# Antibody Fv mutations against a Capnocytophaga protein

The target is an NADP-dependent oxidoreductase domain-containing protein from Capnocytophaga.

Target sequence: MKTEKTKIPQHVAMSWCWENGITIYPIPLVPNGGSMKICVNNNGEETIGKDIYYNKTHKIYDKIKELYVTIYNKNNKL

Starting Fv, numbered sequentially along each chain: VH: QITLKESGPTLVKPTQTLTLTCTFSGFSSKKGVVHVSWIRQPPGKALEWLALIFSDRSIWNNPSLKSRLTVTKDTSKNQVVLTMTNMDPVDTATYYCARINPFFFLDYWGQGTLVTVSS VL: DIQMTQSPSSLSTSVGDRVTITCRASQGINDRLAWYQQKPGKAPKLLIYEASFLQSGVASRFSGSGSGTDFTFTISSLQPEDVATYFCQQVYDFHWTFGQGTKLEIK

Modelled complex:
């Protein structure tokens, strides 16, 4: 798959989301645990993804950035 | 605008428990979600991260201090509370609360409150 | 723990000069690094996030670069208001650590 999410600078998508009340962040499954899920908060509405990520894999940050770009693109169709 | 302010005692005795409150307010509904971190800075020393709490009350603590730290959020108030047990003179520091963005960068800080631990 | 070592610990230079401060992590941290400015008696101010991106409202003379273990913070042309202590911070793991700081003064 081509990285459609990278055609716009990721920090632009992240900044737009933050300014529009959208944050995406890792939550631990147990306190200070190494296993995490992604939470999306959209103006107070929270959605928790099903996928589990591990602290040491760092794939969770790549996925979070990808989600910011996806949300940005869906809200900024021409 | 997002604003944050720390409140609590400025002097505690060794072995006592410190309780600090962070009161925050948002500017608009688009910025109504606040995730908060606690950080401290001993005089003339580096900053030390203490803990964070997300809007859903999920928590990450500094592993070196986790047995001493409790962070809670009052859902009826825009307040986050830090409790730190068994205070010692080495815990003398300015304590800050700050807003985090989801990648853990601290973009808005309170002015800080100096807490001195001495007999 | 991931240790963050800054160089130099202090620096004195002239208005208009280029300033370079380095930060080294004890292990790879990808781009998970921020730079903060702190003036005496004040809270830190975020300048650079994810190693190289300018925080909103920060002057363009500030920049950051690097990835992995070696990071550089630059002020392209020093201004009088830039007198401060500068800190790096890693957010790679859930034991966030800061560099010890670099005190910047004007000659």
């Amino acid at each position: 798959m081509k990285t459609e999410k990278t055609k716009i600078p990721q920090h632009v998508a992240m900044s737009w989301c933050w300014e529009n009340g959208i944050t995406i962040y890792p939550i631990p499954l147990v306190p200070n645990g190494g296993s995490m899920k992604i939470c999306v908060n959209n103006n107070g509405e929270e959605t928790i993804g099903k996928d589990i990520y591990y602290n040491k894999t760092h794939k969770i940050y790549d996925k979070i950035k990808e989600l910011y770009v996806t949300i940005y693109n869906k809200n900024n169709k021409l | 605008q997002i604003t944050l302010k720390e409140s609590g005692p400025t002097l505690v005795k060794p072995t006592q428990t410190l309780t600090l409150t962070c009161t925050f307010s948002g500017f608009s509904s688009k910025k109504g979600v606040v995730h908060v971190s606690w950080i401290r800075q001993p005089p003339g020393k580096a900053l030390e991260w203490l803990a964070l709490i997300f809007s859903d009350r999920s928590i990450w603590n500094n592993p070196s201090l986790k047995s001493r730290l409790t962070v809670t959020k009052d859902t009826s108030k825009n307040q986050v509370v830090l409790t730190m047990t068994n205070m010692d003179p080495v815990d003398t520091a300015t304590y800050y609360c700050a807003r985090i963005n989801p990648f853990f960068f601290l973009d808005y800080w309170g002015q800080g409150t100096l807490v001195t631990v001495s007999s | 723990d991931i240790q963050m070592t800054q160089s130099p610990s202090s620096l004195s230079t002239s208005v208009g000069d280029r300033v370079t401060i380095t930060c080294r992590a004890s292990q790879g941290i990808n781009d998970r690094l921020a730079w903060y400015q702190q003036k005496p008696g004040k809270a830190p101010k975020l300048l650079i996030y994810e190693a190289s991106f300018l925080q909103s409202g920060v002057a363009s003379r500030f920049s950051g670069s690097g990835s992995g273990t070696d990071f550089t913070f630059t002020i392209s042309s020093l201004q009088p208001e830039d007198v401060a202590t500068y800190f790096c911070q890693q957010v790679y793991d859930f034991h966030w650590t800061f560099g010890q700081g670099t005190k910047l003064e004007i000659k």

All structures and binding effects here are computed predictions, not laboratory measurements.

## The CDR3 loops

In which direction does VL F94Y, in CDR-L3, move binding relative to the starting design, our first reference?

Prediction: Downward; binding deteriorates. The phenylalanine rests against target P26, while the tyrosine only grazes target N32 and N55. The added hydroxyl may fit poorly in this nonpolar contact.

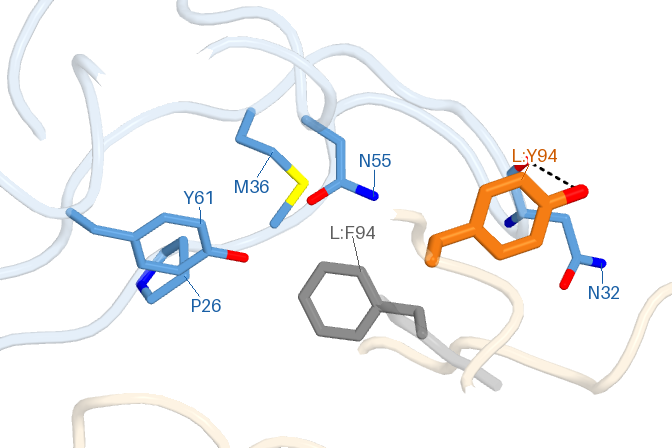
VL F94Y, with the old side chain gray, the new one orange, and target P26, N32, M36, N55 and Y61 blue. Here and below, any dashes link polar atoms that lie close in one sampled model; the text goes by what most predictions agree on, which may be fewer bonds.

Does VH N101D, in CDR-H3, reduce the binder's hold on the target?

Prediction: Yes, the hold is reduced. Asparagine lies against target W18, but aspartate hardly reaches it. A negative charge probably costs more than a neutral amide to bury against that ring.

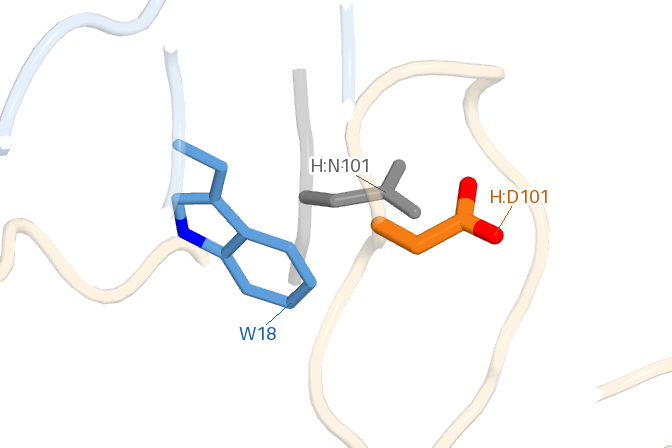
VH N101D with target W18.

## CDR-H2 and the target's strand

Would you expect VH I59Y to help the binder engage the target?

Prediction: No, engagement seems unaffected. Isoleucine skims target P28 and N32, and tyrosine settles against target P31. That new contact apparently adds little, and the reference stands.

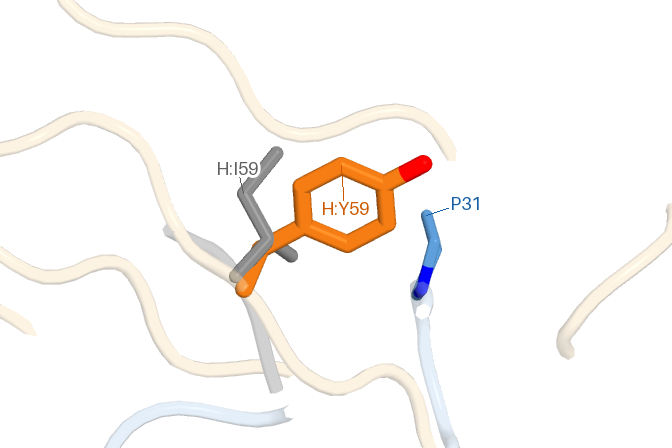
VH I59Y with target P31.

Is VH F54L a good or a bad idea for binding?

Prediction: A good idea, as modelled affinity rises. Phenylalanine contacts target Y25, whereas leucine reaches both Y25 and I27 on the same strand. The branched side chain may fit this hydrophobic surface better, although hydrogen bonds to target T23 and N41 are lost. This variant becomes the reference.

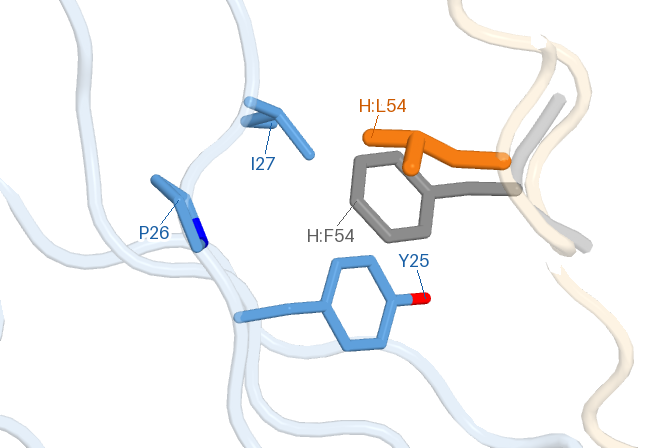
VH F54L with target Y25, P26 and I27.

## CDR-H1 and the other loops

Is the combination of VH H35N, VH P102F and VL N30S a gain, a loss or neutral for binding?

Prediction: A loss. In CDR-H3, VH F102 adds target M14 to the proline's contact with target W18. However, VH N35 in CDR-H1 gives up target Y25, VL S30 in CDR-L1 loses a faint contact with target H58, and the binder shifts. This variant alone cannot separate the three effects.

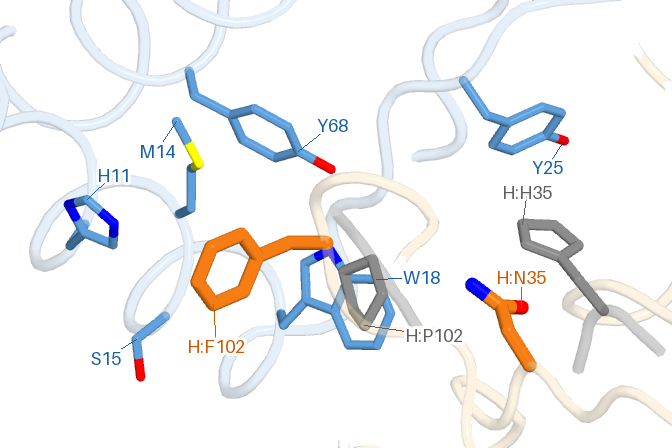
VH P102F and VH H35N with target H11, M14, S15, W18, Y25 and Y68.

Which way does binding move with VH H35N alone?

Prediction: Sharply downward. Histidine sits against target Y25, asparagine finds no lasting partner, and the binder again moves. The ring probably helps seat this reference. Since the preceding variant suffers less, its other mutations may partly compensate.

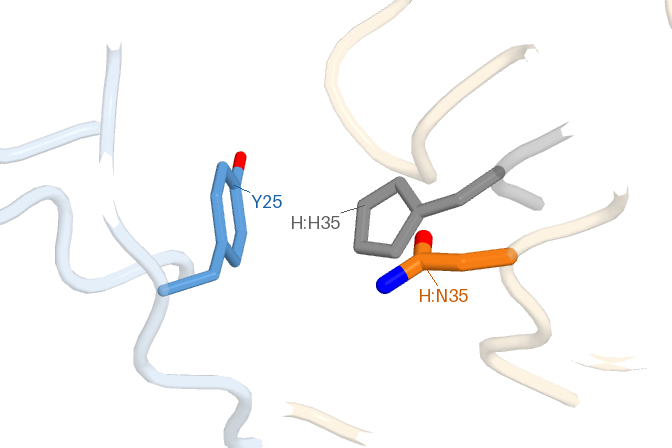
VH H35N with target Y25.

Do VH K31V, VL R32N and VL D93E together weaken the hold?

Prediction: Yes, greatly. In the reference, VL R32 in CDR-L1 leans on target Y61, VH K31 in CDR-H1 brushes target W18 and G21, and VL D93 in CDR-L3 brushes target N55. The variant cannot be placed reliably on the target, so its contacts offer no explanation.

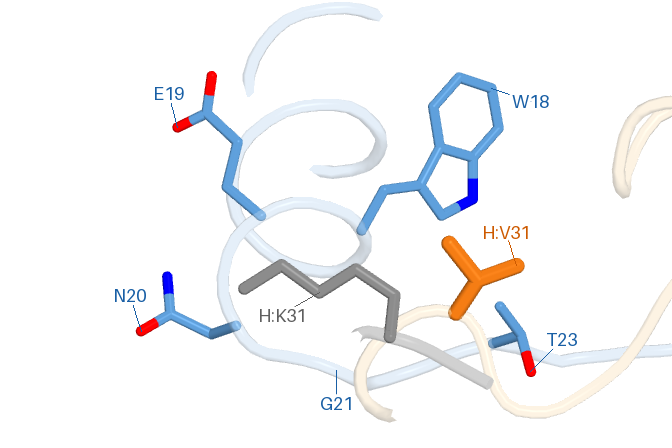
VH K31V with target W18, E19, N20, G21 and T23.

Should VH V33S, VH N61S and VH F104V, one in each heavy-chain loop, help engagement?

Prediction: No, it seems about the same. VH S33 trades packing against target T23 and N41 for a hydrogen bond to N41, and VH S61 loses target N32. VH V104 meets target W18 instead of Y25, P26 and Y61. The shifted binder gains hydrogen bonds to target T23, N41 and E46, which may offset the losses. The reference still carries only VH F54L.

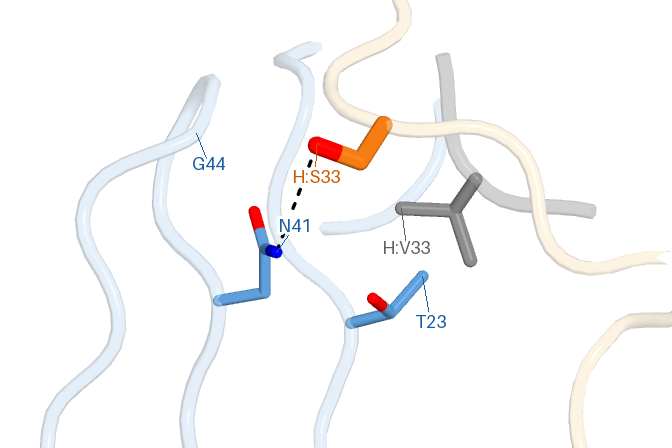
VH V33S with target T23, N41 and G44.

## Around the target's helices

How about VH D56E, VH P102F and VL N30S together: good or bad for binding?

Prediction: Good, with a large rise in computed affinity. Where proline meets only target W18, VH F102 spreads across target H11, M14, S15 and W18, a helical face that plausibly suits a broad ring. In CDR-H2, VH D56 sits near the like charge of target E46, while VH E56 has no stable contact, which may ease repulsion. VL S30, like the asparagine, only grazes target H58.

The binder also repositions: VH L54 exchanges target I27 for P26, and VH H35 leaves target Y25. No single mutation can take the credit, and all three join the reference.

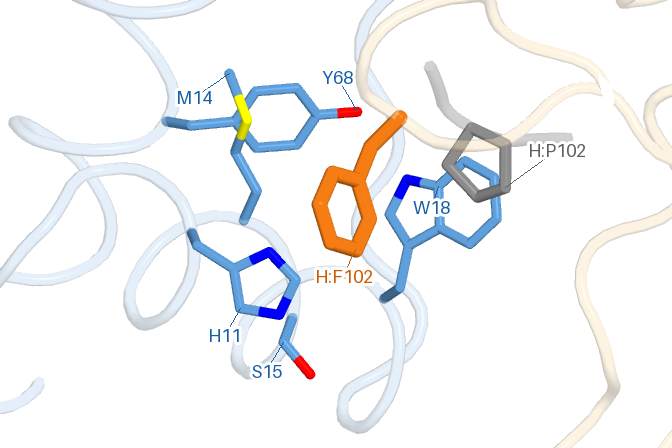
VH P102F with target H11, M14, S15, W18 and Y68.

Does VH F103Y, in CDR-H3, count as a gain, a loss or neutral?

Prediction: Neutral. Both rings contact target M14 and K65, with tyrosine reaching target K7 in place of H11. The site appears to tolerate the hydroxyl, but the mutation is not kept.

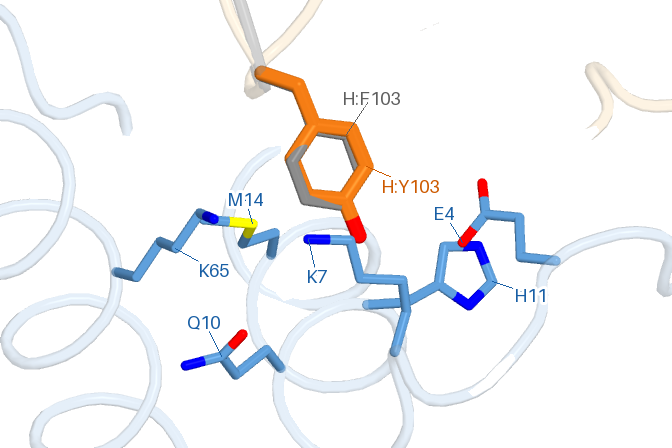
VH F103Y with target K7, H11, M14 and K65.

## The light-chain loops and their heavy-chain neighbours

In which direction does VL Q27W, in CDR-L1, take binding?

Prediction: Neither up nor down. Glutamine scarcely meets target K56, whereas tryptophan lies against it. Covering a flexible loop lysine may be worth little, and the reference is unchanged.

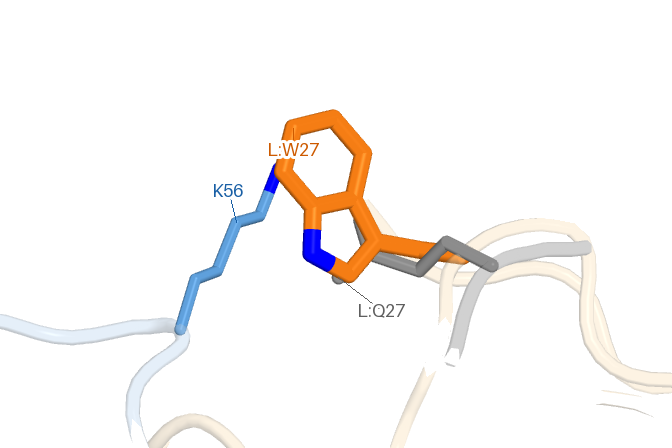
VL Q27W with target K56.

Does combining VH S58F, VH I100L and VL F94L loosen the hold?

Prediction: Yes, by a wide margin. VH F58 contacts target I27, E46 and I48 but lacks the serine's hydrogen bond to the target P26 backbone. VL L94 leaves the phenylalanine's site among target P26, M36, N55 and Y61 for P28, N32 and G33 as the binder shifts. VH position 100 stays at the fringe of target W18, so the other two mutations are likelier causes.

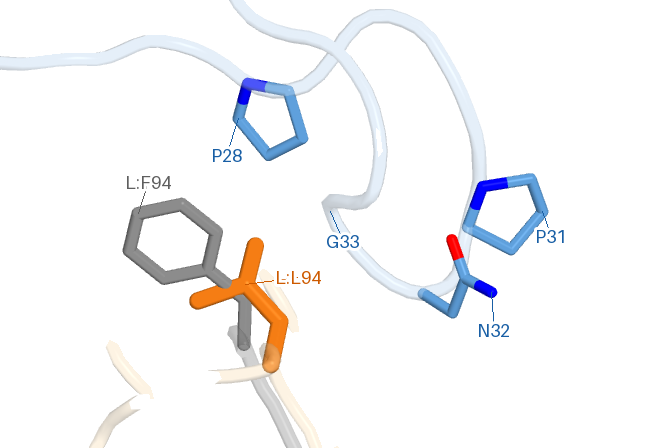
VL F94L, with the old binder laid onto the new pose, beside target P28, P31, N32 and G33.

Would you expect VL S30L, VL E50D and VL F94L to aid engagement?

Prediction: No, they should hinder it. VL L30 makes fuller contact with target H58, but VL D50 in CDR-L2 loses the salt bridge to target K65, probably because aspartate is shorter. VL L94 keeps target M36 and adds T57 while giving up P26, N55 and Y61. Either loss could contribute.

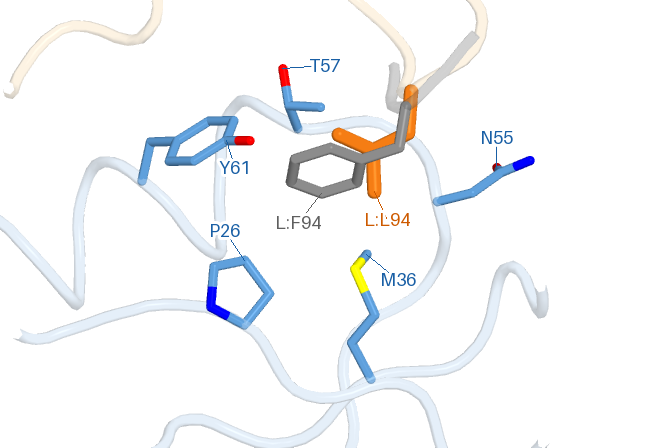
VL F94L with target P26, M36, N55, T57 and Y61.

Is VL Y92T, in CDR-L3, a good or a bad idea?

Prediction: Neither, really; binding holds steady. Tyrosine lies along target K56, T57 and H58 and hydrogen-bonds to the K56 backbone. Threonine instead bonds to target H58 and keeps the main-chain bond to target Y61, which may be enough to compensate. The reference stays.

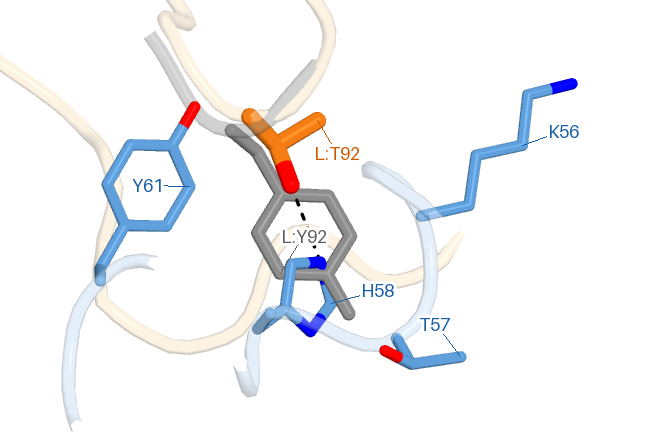
VL Y92T with target K56, T57, H58 and Y61.

Gain, loss or neutral: which describes VH S58Y, VH F102V and VL F94Y together?

Prediction: A large loss. VH Y58 contacts target I27 and E46 but forfeits the serine's bond to target P26. VH V102 keeps target M14 and W18 and adds Y68, yet loses H11 and S15. VL Y94 bonds to the target P26 backbone and touches P28, leaving M36, N55 and Y61. The binder shifts, and any of these changes could be responsible.

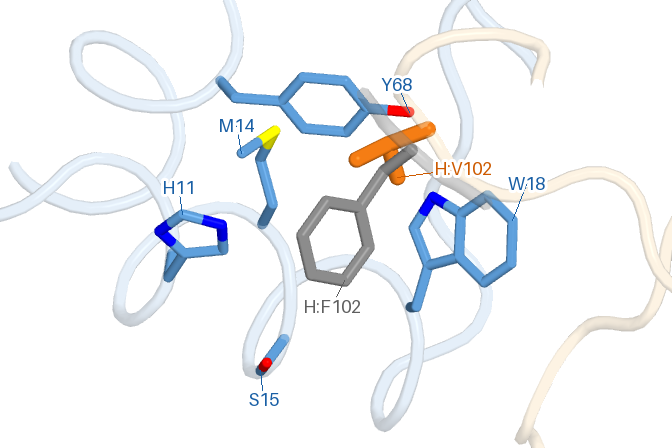
VH F102V with target H11, M14, S15, W18 and Y68.

## The whole interface

The best design carries VH F54L, VH D56E, VH P102F and VL N30S. It is predicted to bind far better than the start, with a confidently modelled interface.

Final sequence: VH: QITLKESGPTLVKPTQTLTLTCTFSGFSSKKGVVHVSWIRQPPGKALEWLALILSERSIWNNPSLKSRLTVTKDTSKNQVVLTMTNMDPVDTATYYCARINFFFFLDYWGQGTLVTVSS VL: DIQMTQSPSSLSTSVGDRVTITCRASQGISDRLAWYQQKPGKAPKLLIYEASFLQSGVASRFSGSGSGTDFTFTISSLQPEDVATYFCQQVYDFHWTFGQGTKLEIK

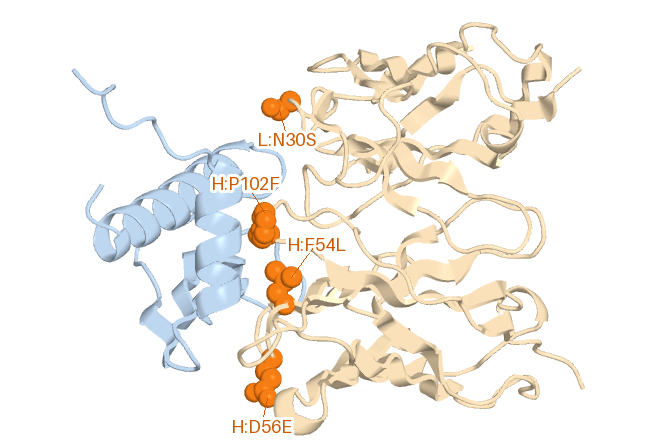
The final complex, with the target pale blue, the binder pale orange and the mutated side chains as orange spheres.

The predictions favor aromatic rings at VH 102 to 104 against the target's helices, with either phenylalanine or tyrosine at VH 103. Around target Y25 to P28, they favor leucine at VH 54, supported by VH W60 and probably by a small hydrogen-bonding residue at VH 58. Near target E46, the best design has a salt bridge from VH R57 and keeps the acid at VH 56 out of steady contact.

On the light chain, they favor phenylalanine at VL 94, since every variant replacing it fares worse, and apparently a glutamate at VL 50 long enough to reach target K65. Extra bulk at VH 59 or VL 27 brings no predicted benefit.

The predictions argue against VH H35N, VH N101D and VL F94Y, each tried alone in an earlier reference. Less certainly, because they appear only in combinations, they disfavor large rings at VH 58, valine at VH 102, and the trio of VH K31V, VL R32N and VL D93E.